# Shaping a minibinder against a zeta toxin domain

How can one small protein cover exposed hydrophobic side chains while also satisfying the charges and backbone groups around them? That is the problem posed by this site on a zeta toxin domain-containing protein from the Bacteroidota/Chlorobiota group.

Target sequence: MKKIIIIAGPNGAGKTTFARDFLPREAHMLRFVNADLIAAGLSPFNPEVAAFKAARIMLREIDDCASNGESFSFETTLSGLTYLQRIKDWRSEGYIVKIWFLSLDSADIAVSRVAERVMQGGHNIPEEIIRRRFAAGLTNFQNKYKAVVNAWAM

Starting binder, 79 residues: DEAEDEGVFIMGADDFINAFTEIAKKTGMTLDALFEHPDTFKLLREEFLRRMGPLFKASKKLKRRFLRKFKRFKREELQ

Structure prediction before any mutation:
């Protein structure tokens, strides 16, 4: 049975780490599309300049996998509604779509986790943007995405 | 200043993905057509300004930083 696994959650939630452990072992899923990793692969010292190209590559890869009937996974914050219609279309094509939403107890924790990464040499994100993405992603998951997927876990 | 902008990320891949999808929806273009459209950078800038409007009203510094970073991004993509 073909399936799509979405690893979702705010910045600092540990999505990539969870995906790395969970997808191969527990879900038997080796195809994982991560736009942040694409951007880092294209521009490792300044990934933001590659974000446009990474977005294009990710959308094309996801759409290609779906058109070929392949199972795949990807990572997103769900801070926008991009995947809402896509999920409906994928289900109509016979996919089982599941979201793993990695929540944080508050936006304050997300801010703290980014600050910690900056102290360790990582990239900074303005606090206002972290809080906006946290709120939008949670709201969109709760009010929009839950209703259109086959299953979800939090 | 440009040195202050280094290492500070405002425009992530998810932001571009969301912007492309909204522009495609509003204009009726396919994503492939949008990626190649001569006005794509103008449309992206407008969509980012719309989506970030409340934050940019609250912080002119954040808005100026965005505009500088977007100009750099556009220059990089046109090469």
């Amino acid at each position: 049975m073909k399936k799509i696994i979405i690893i979702a959650g705010p910045n600092g939630a540990g999505k990539t780490t969870f995906a790395r452990d969970f997808l191969p072992r527990e879900a038997h899923m080796l195809r994982f599309v991560n736009a942040d990793l694409i951007a880092a692969g294209l521009s490792p010292f300044n990934p933001e300049v590659a974000a446009f190209k990474a977005a294009r590559i990710m959308l094309r890869e996801i759409d290609d996998c779906a058109s070929n009937g392949e199972s795949f996974s990807f990572e997103t914050t769900l801070s926008g509604l991009t995947y809402l219609q896509r999920i409906k279309d994928w289900r109509s094509e016979g996919y089982i779509v599941k979201i793993w939403f990695l929540s944080l107890d508050s936006a304050d924790i997300a801010v703290s986790r980014v600050a910690e990464r900056v102290m360790q040499g990582g990239h900074n994100i303005p606090e206002e943007i972290i809080r906006r993405r946290f709120a939008a992603g949670l709201t969109n998951f709760q009010n929009k995405y839950k209703a259109v997927v086959n299953a979800w876990a939090m | 200043d440009e040195a202050e902008d280094e290492g500070v990320f405002i425009m992530g891949a998810d932001d571009f993905i969301n912007a492309f999808t909204e522009i495609a929806k509003k204009t009726g273009m396919t994503l492939d057509a949008l990626f190649e459209h001569p006005d794509t950078f103008k449309l992206l800038r407008e969509e980012f300004l719309r989506r970030m409007g409340p934050l940019f009203k609250a912080s002119k510094k954040l808005k100026r930083r965005f505009l500088r970073k977007f100009k750099r991004f556009k220059r990089e993509e046109l090469q």

All structures and binding effects described here are computed rather than measured. Each design is compared with the baseline, the best variant up to that point, and mutations are always in the binder.

## The binder's loop and its first and last helices

Binder F9 rests against target P47, E48 and H123, while binder D14, in helix 1, hydrogen-bonds to target T76 and T77. Is F9Y+D14R a gain, a loss or a wash?

A large predicted loss, so the start remains the baseline. No reliable bound structure emerges. A long, positive arginine may be unable to replace aspartate's hydrogen bonds, though this design alone cannot separate the two mutations.

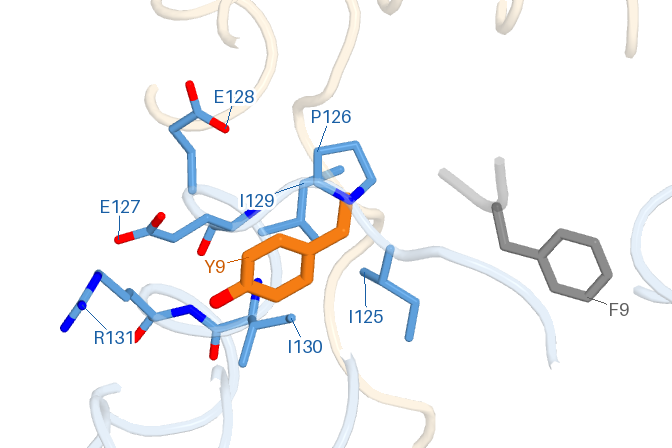
F9Y laid onto the earlier pose, with the old side chain gray, the new one orange and target residues I125 to R131 blue. The close-ups each come from a single predicted structure, whose polar contacts are dashed; the discussion ignores those that don't recur across predictions.

Binder F9 lies on target P47, E48 and H123, and binder F73, in helix 4, meets target F52. What would you expect F9Y+F73Y to do to binding, if anything?

Probably nothing: the prediction is about level, and neither mutation is kept. Binder Y9 retains the old contacts, while Y73 moves to target E48 and V49. This tolerance of tyrosine at position 9 points to D14R as the likelier cause of the previous loss.

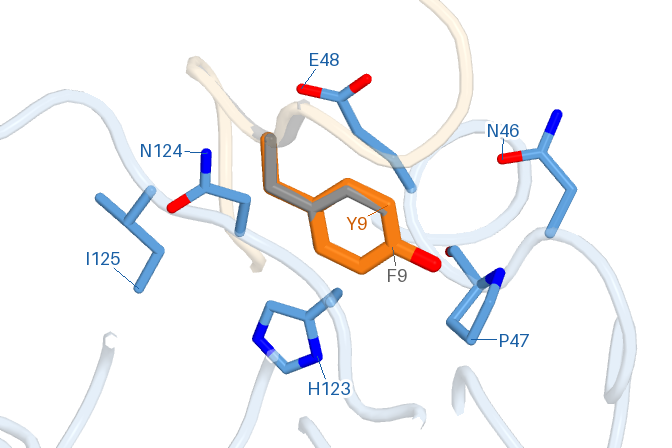
F9Y among target P47, E48, H123 and N124.

In helix 4, binder R72 grazes target N46, and binder E77 lies against target F52 and K53. After R72Q+E77I, how well does the binder bind?

Better than before, by prediction, and this becomes the baseline. Binder Q72 stays marginal, while I77 contacts target V49 and F52. Isoleucine plausibly suits that hydrophobic patch better than a carboxylate, but the credit belongs to the pair.

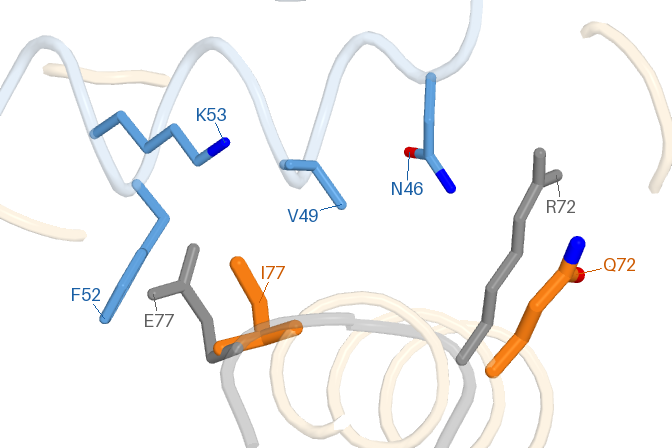
R72Q+E77I beside target N46, V49, F52 and K53.

Binder F9 now touches target P47, E48, A51, H123 and I125, and its backbone pairs with target N124. Does F9Q improve binding?

Yes, predicted binding rises, and F9Q is carried forward. Glutamine keeps the backbone pairing and the contacts with target P47 and H123, while binder M11 regains a backbone hydrogen bond to target E48. A flexible, polar side chain may let the loop settle more comfortably.

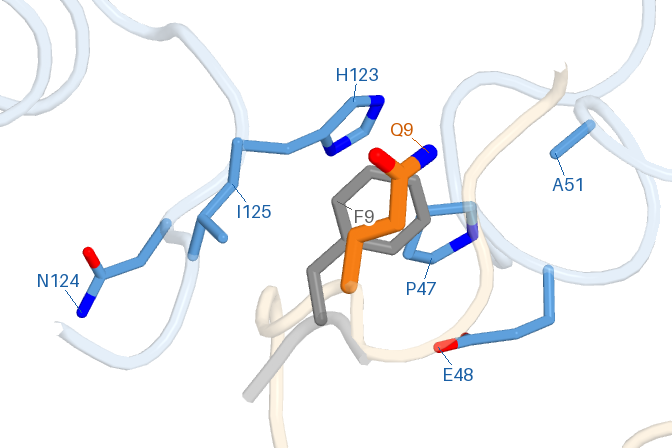
F9Q with target P47, E48, A51 and H123 to I125.

## Facing the target's helix

Binder F16, in helix 1, covers target A51 and F52, and binder F73 now touches target E48, V49 and F52. How does F16I+F73I stack up against the baseline?

Far behind in predicted binding, so it is dropped. Binder I16 keeps its partners and adds target A55, but binder I73 no longer reaches target F52. Isoleucine branches close to the backbone and may fill these spaces poorly, at either position or both.

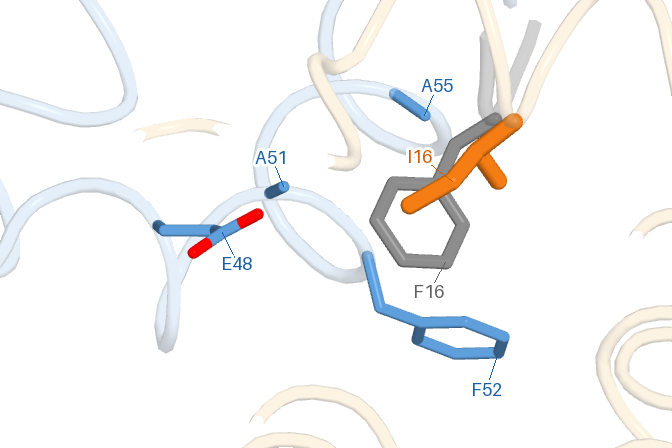
F16I against target E48, A51, F52 and A55.

Binder M11 meets target E48 through both backbone and side chain, while binder I17, in helix 1, nestles among target A55, M58 and L59. Is M11Q+I17F a gain, a loss or a wash?

A predicted loss, and the baseline stands. Binder Q11 keeps only the backbone bond, F17 lies against target L59, Y83 and R86, and binder T21 loses hydrogen bonds to target T82 and R86. The ring may be too bulky for isoleucine's niche, though M11Q could contribute.

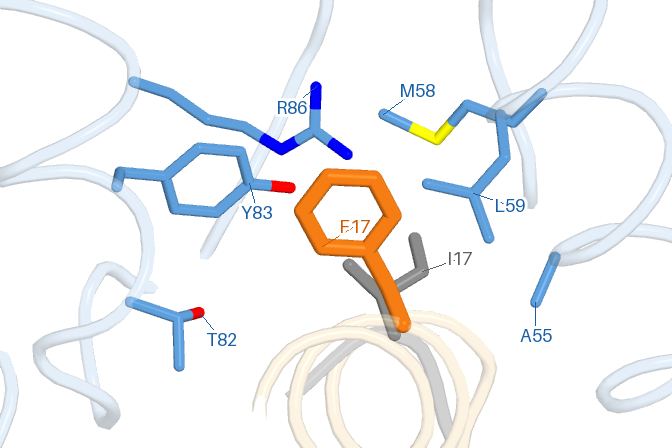
I17F among target A55, M58, L59, Y83 and R86.

Binder F35, in helix 2, leans on target R56 and R60. What would you expect from F35N?

Much weaker predicted binding, so phenylalanine stays. There is no trustworthy pose to inspect, but a small amide probably cannot replace the broad surface that a ring offers to arginine side chains.

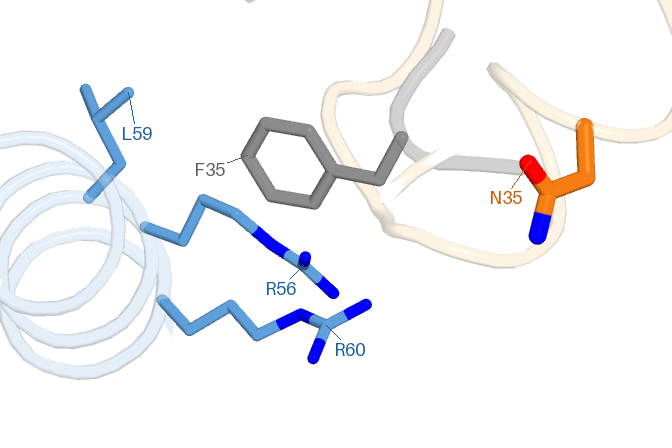
F35N laid onto the earlier pose, near target R56, L59 and R60.

## Around target E48 and F52

In the binder's loop, G7 pairs with the backbone of target N124, and binder M11 contacts target E48. After G7Q+M11R, how well does the binder bind?

Less well, according to the prediction, and neither mutation is kept. Both backbone bonds survive, and binder R11 forms a salt bridge with target E48, but binder K69 loses its own bridge to that residue. The new charge pair may merely replace the old one, and giving up glycine's flexibility could add a cost.

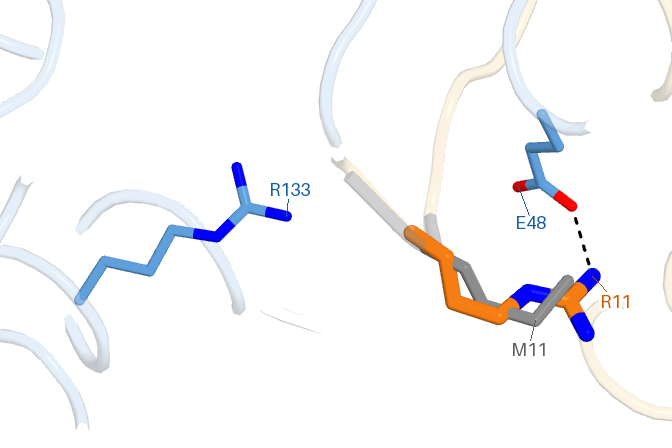
M11R with target E48 and R133.

Binder Q9 touches target P47 and H123, and binder F73 spans target E48, V49 and F52. Does Q9L+F73Y improve binding?

No, predicted binding falls sharply, and the baseline holds. Binder L9 shifts onto target E48, while binder Y73 hydrogen-bonds to that residue's backbone and leaves target F52. Binder I10 and M11 both lose their backbone bonds to target E48, suggesting that the pair disturbs the loop's anchoring.

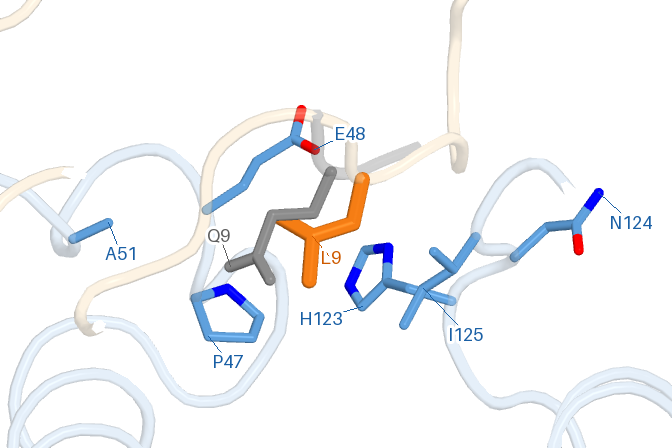
Q9L near target P47, E48, H123 and N124.

Binder T40, in helix 3, has no lasting target contact, while binder F73 sits on target E48, V49 and F52. How does T40F+F73L compare with the baseline?

It comes out ahead in predicted binding, and both mutations are carried forward. Binder F40 reaches target F52, and binder L73 touches target V49 and F52, although binder L44 loses its contact with that ring. The pair may enclose target F52 more snugly, but neither mutation is tested alone.

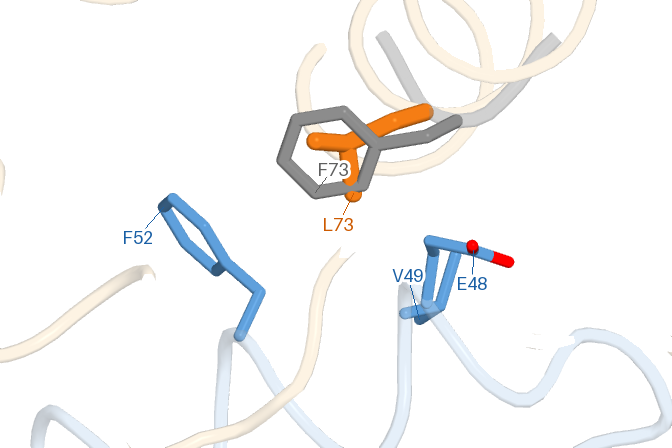
F73L beside target E48, V49 and F52.

Binder F41, in helix 3, also touches target F52. Binder E76, in helix 4, hydrogen-bonds to target N46 and rests on target V49. Is F41W+E76L a gain, a loss or a wash?

A predicted wash, so neither is adopted. Both new side chains preserve the packing, while the bond to target N46 disappears. That bond may be worth little, or the two changes may offset each other.

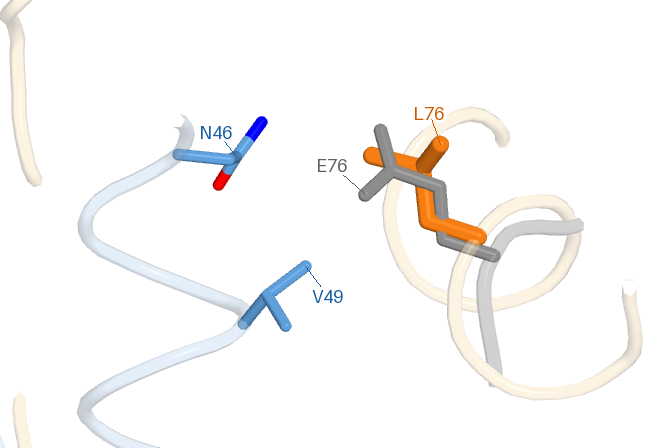
E76L next to target N46 and V49.

Binder I10 tucks against target P126 and I129, with its backbone bonded to target E48, and binder I77 touches target F52 and K53. What would you expect I10R+I77F to do?

It greatly weakens predicted binding and is discarded. The pose shifts: binder R10 lies on target E48, binder F77 meets target F52 and R56, and binder G7 loses its bond to target N124. Putting a charge into a hydrophobic contact plausibly dislodges the loop, though the larger ring could also move the binder.

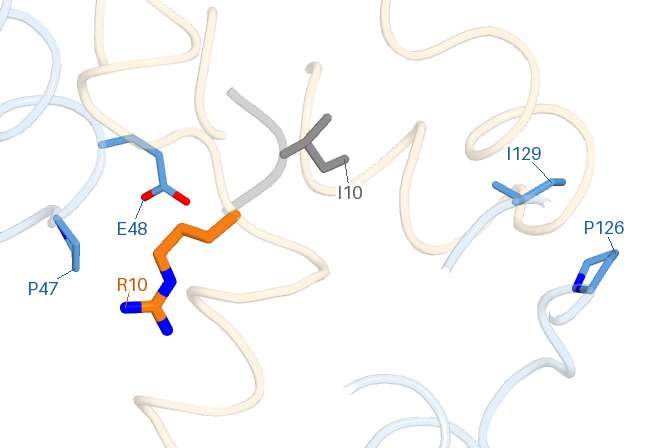
I10R with target P47, E48, P126 and I129.

## Polar groups across the interface

Binder R51, in helix 3, only brushes target G80. After R51Q, how well does the binder bind?

About as well as before, by prediction, and the baseline is unchanged. Glutamine makes just a glancing contact with target R132, so neither side chain seems to contribute much.

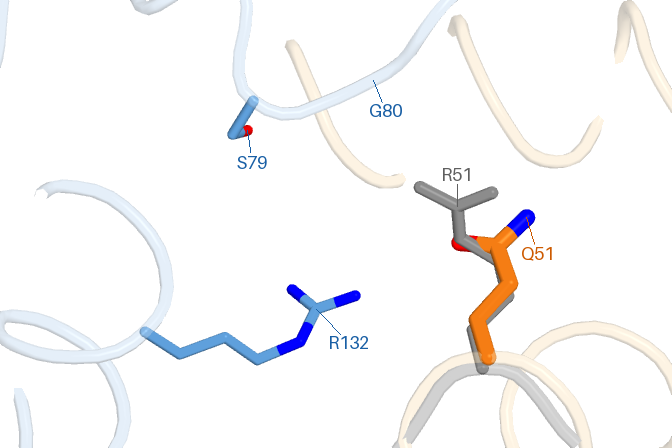
R51Q near target S79, G80 and R132.

Binder L73 lies against target V49 and F52. Does L73Y improve binding?

No, predicted binding drops, and leucine stays. Tyrosine contacts target E48 instead, and binder F41 also loses touch with target F52. In every design carrying it, Y73 misses that ring. The earlier F9Y+F73Y comes out level, however, so the cost probably depends on the surrounding residues and on what tyrosine replaces.

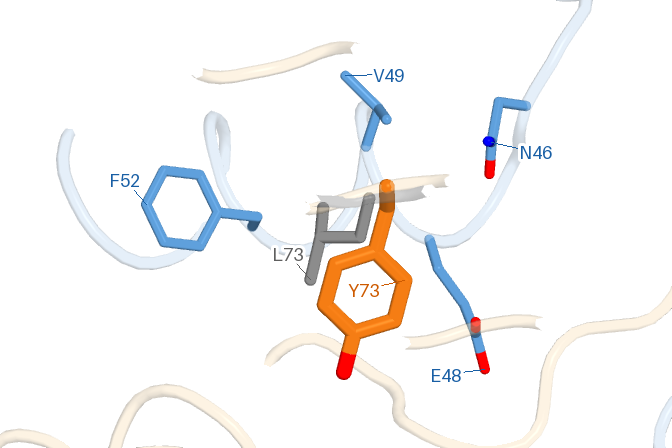
L73Y among target N46, E48, V49 and F52.

Binder D15, in helix 1, forms a salt bridge with target R133, while binder D32, in helix 2, scarcely reaches target R60. How does D15I+D32E stack up against the baseline?

Behind it in predicted binding, so the pair is left out. Neither new residue holds a steady contact with the target. The missing salt bridge is the likeliest explanation, although D15I is not tested separately.

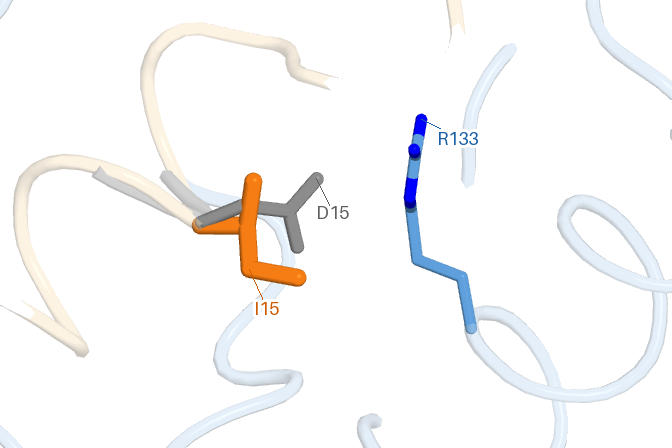
D15I beside target R133.

Binder Q9 touches target P47 and now hydrogen-bonds to target H123, while binder Q72 skims target N46. Is Q9S+Q72N a gain, a loss or a wash?

A predicted wash, and the baseline is retained. Serine keeps the contact with target P47 and the backbone pairing with target N124, and binder N72 remains peripheral. The side-chain bond to target H123 therefore appears dispensable.

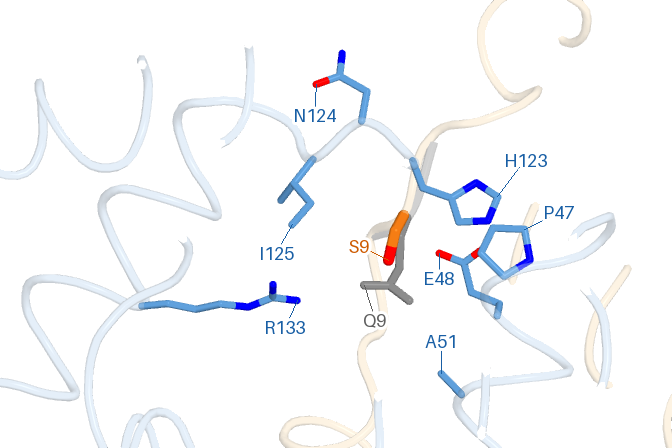
Q9S with target P47, E48, H123 and N124.

## The whole interface

The best design carries F9Q+T40F+R72Q+F73L+E77I. It has a confidently modelled interface and ranks far above the start in predicted binding.

Final sequence: DEAEDEGVQIMGADDFINAFTEIAKKTGMTLDALFEHPDFFKLLREEFLRRMGPLFKASKKLKRRFLRKFKQLKREILQ

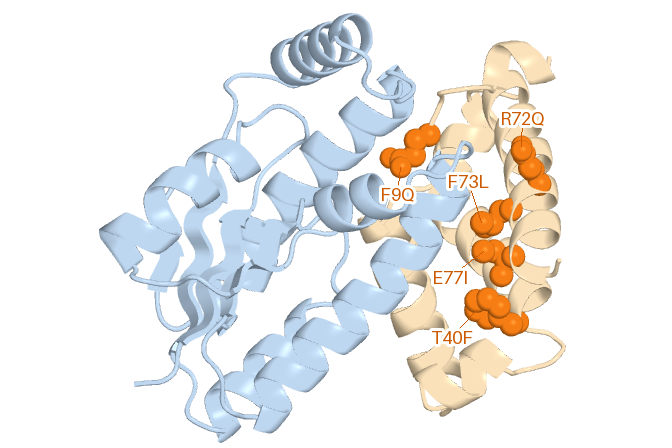
The final complex, with the target pale blue, the binder pale orange and side chains that differ from the start as orange spheres.

The predictions favor a binder loop whose backbone bonds to target N124 and E48, with hydrophobic I10 against target P126 and I129. At binder position 9, glutamine outranks phenylalanine, and serine appears acceptable. Around target F52, they favor a hydrophobic collar, supplied here by binder F16, F20, F40, F41, L73 and I77. They also favor keeping binder F35 against target R56 and, on the evidence of paired mutations, binder D14 for target T76 and T77, binder D15 for target R133, and a compact hydrophobic residue at position 17. Binder positions 41, 51, 72 and 76 seem to tolerate the substitutions tried.

The clearest changes to avoid are asparagine at binder position 35 and tyrosine in place of L73. With less certainty, the predictions also disfavor arginine at 10, 11 or 14, leucine at 9, isoleucine at 15, 16 or 73, and phenylalanine at 17.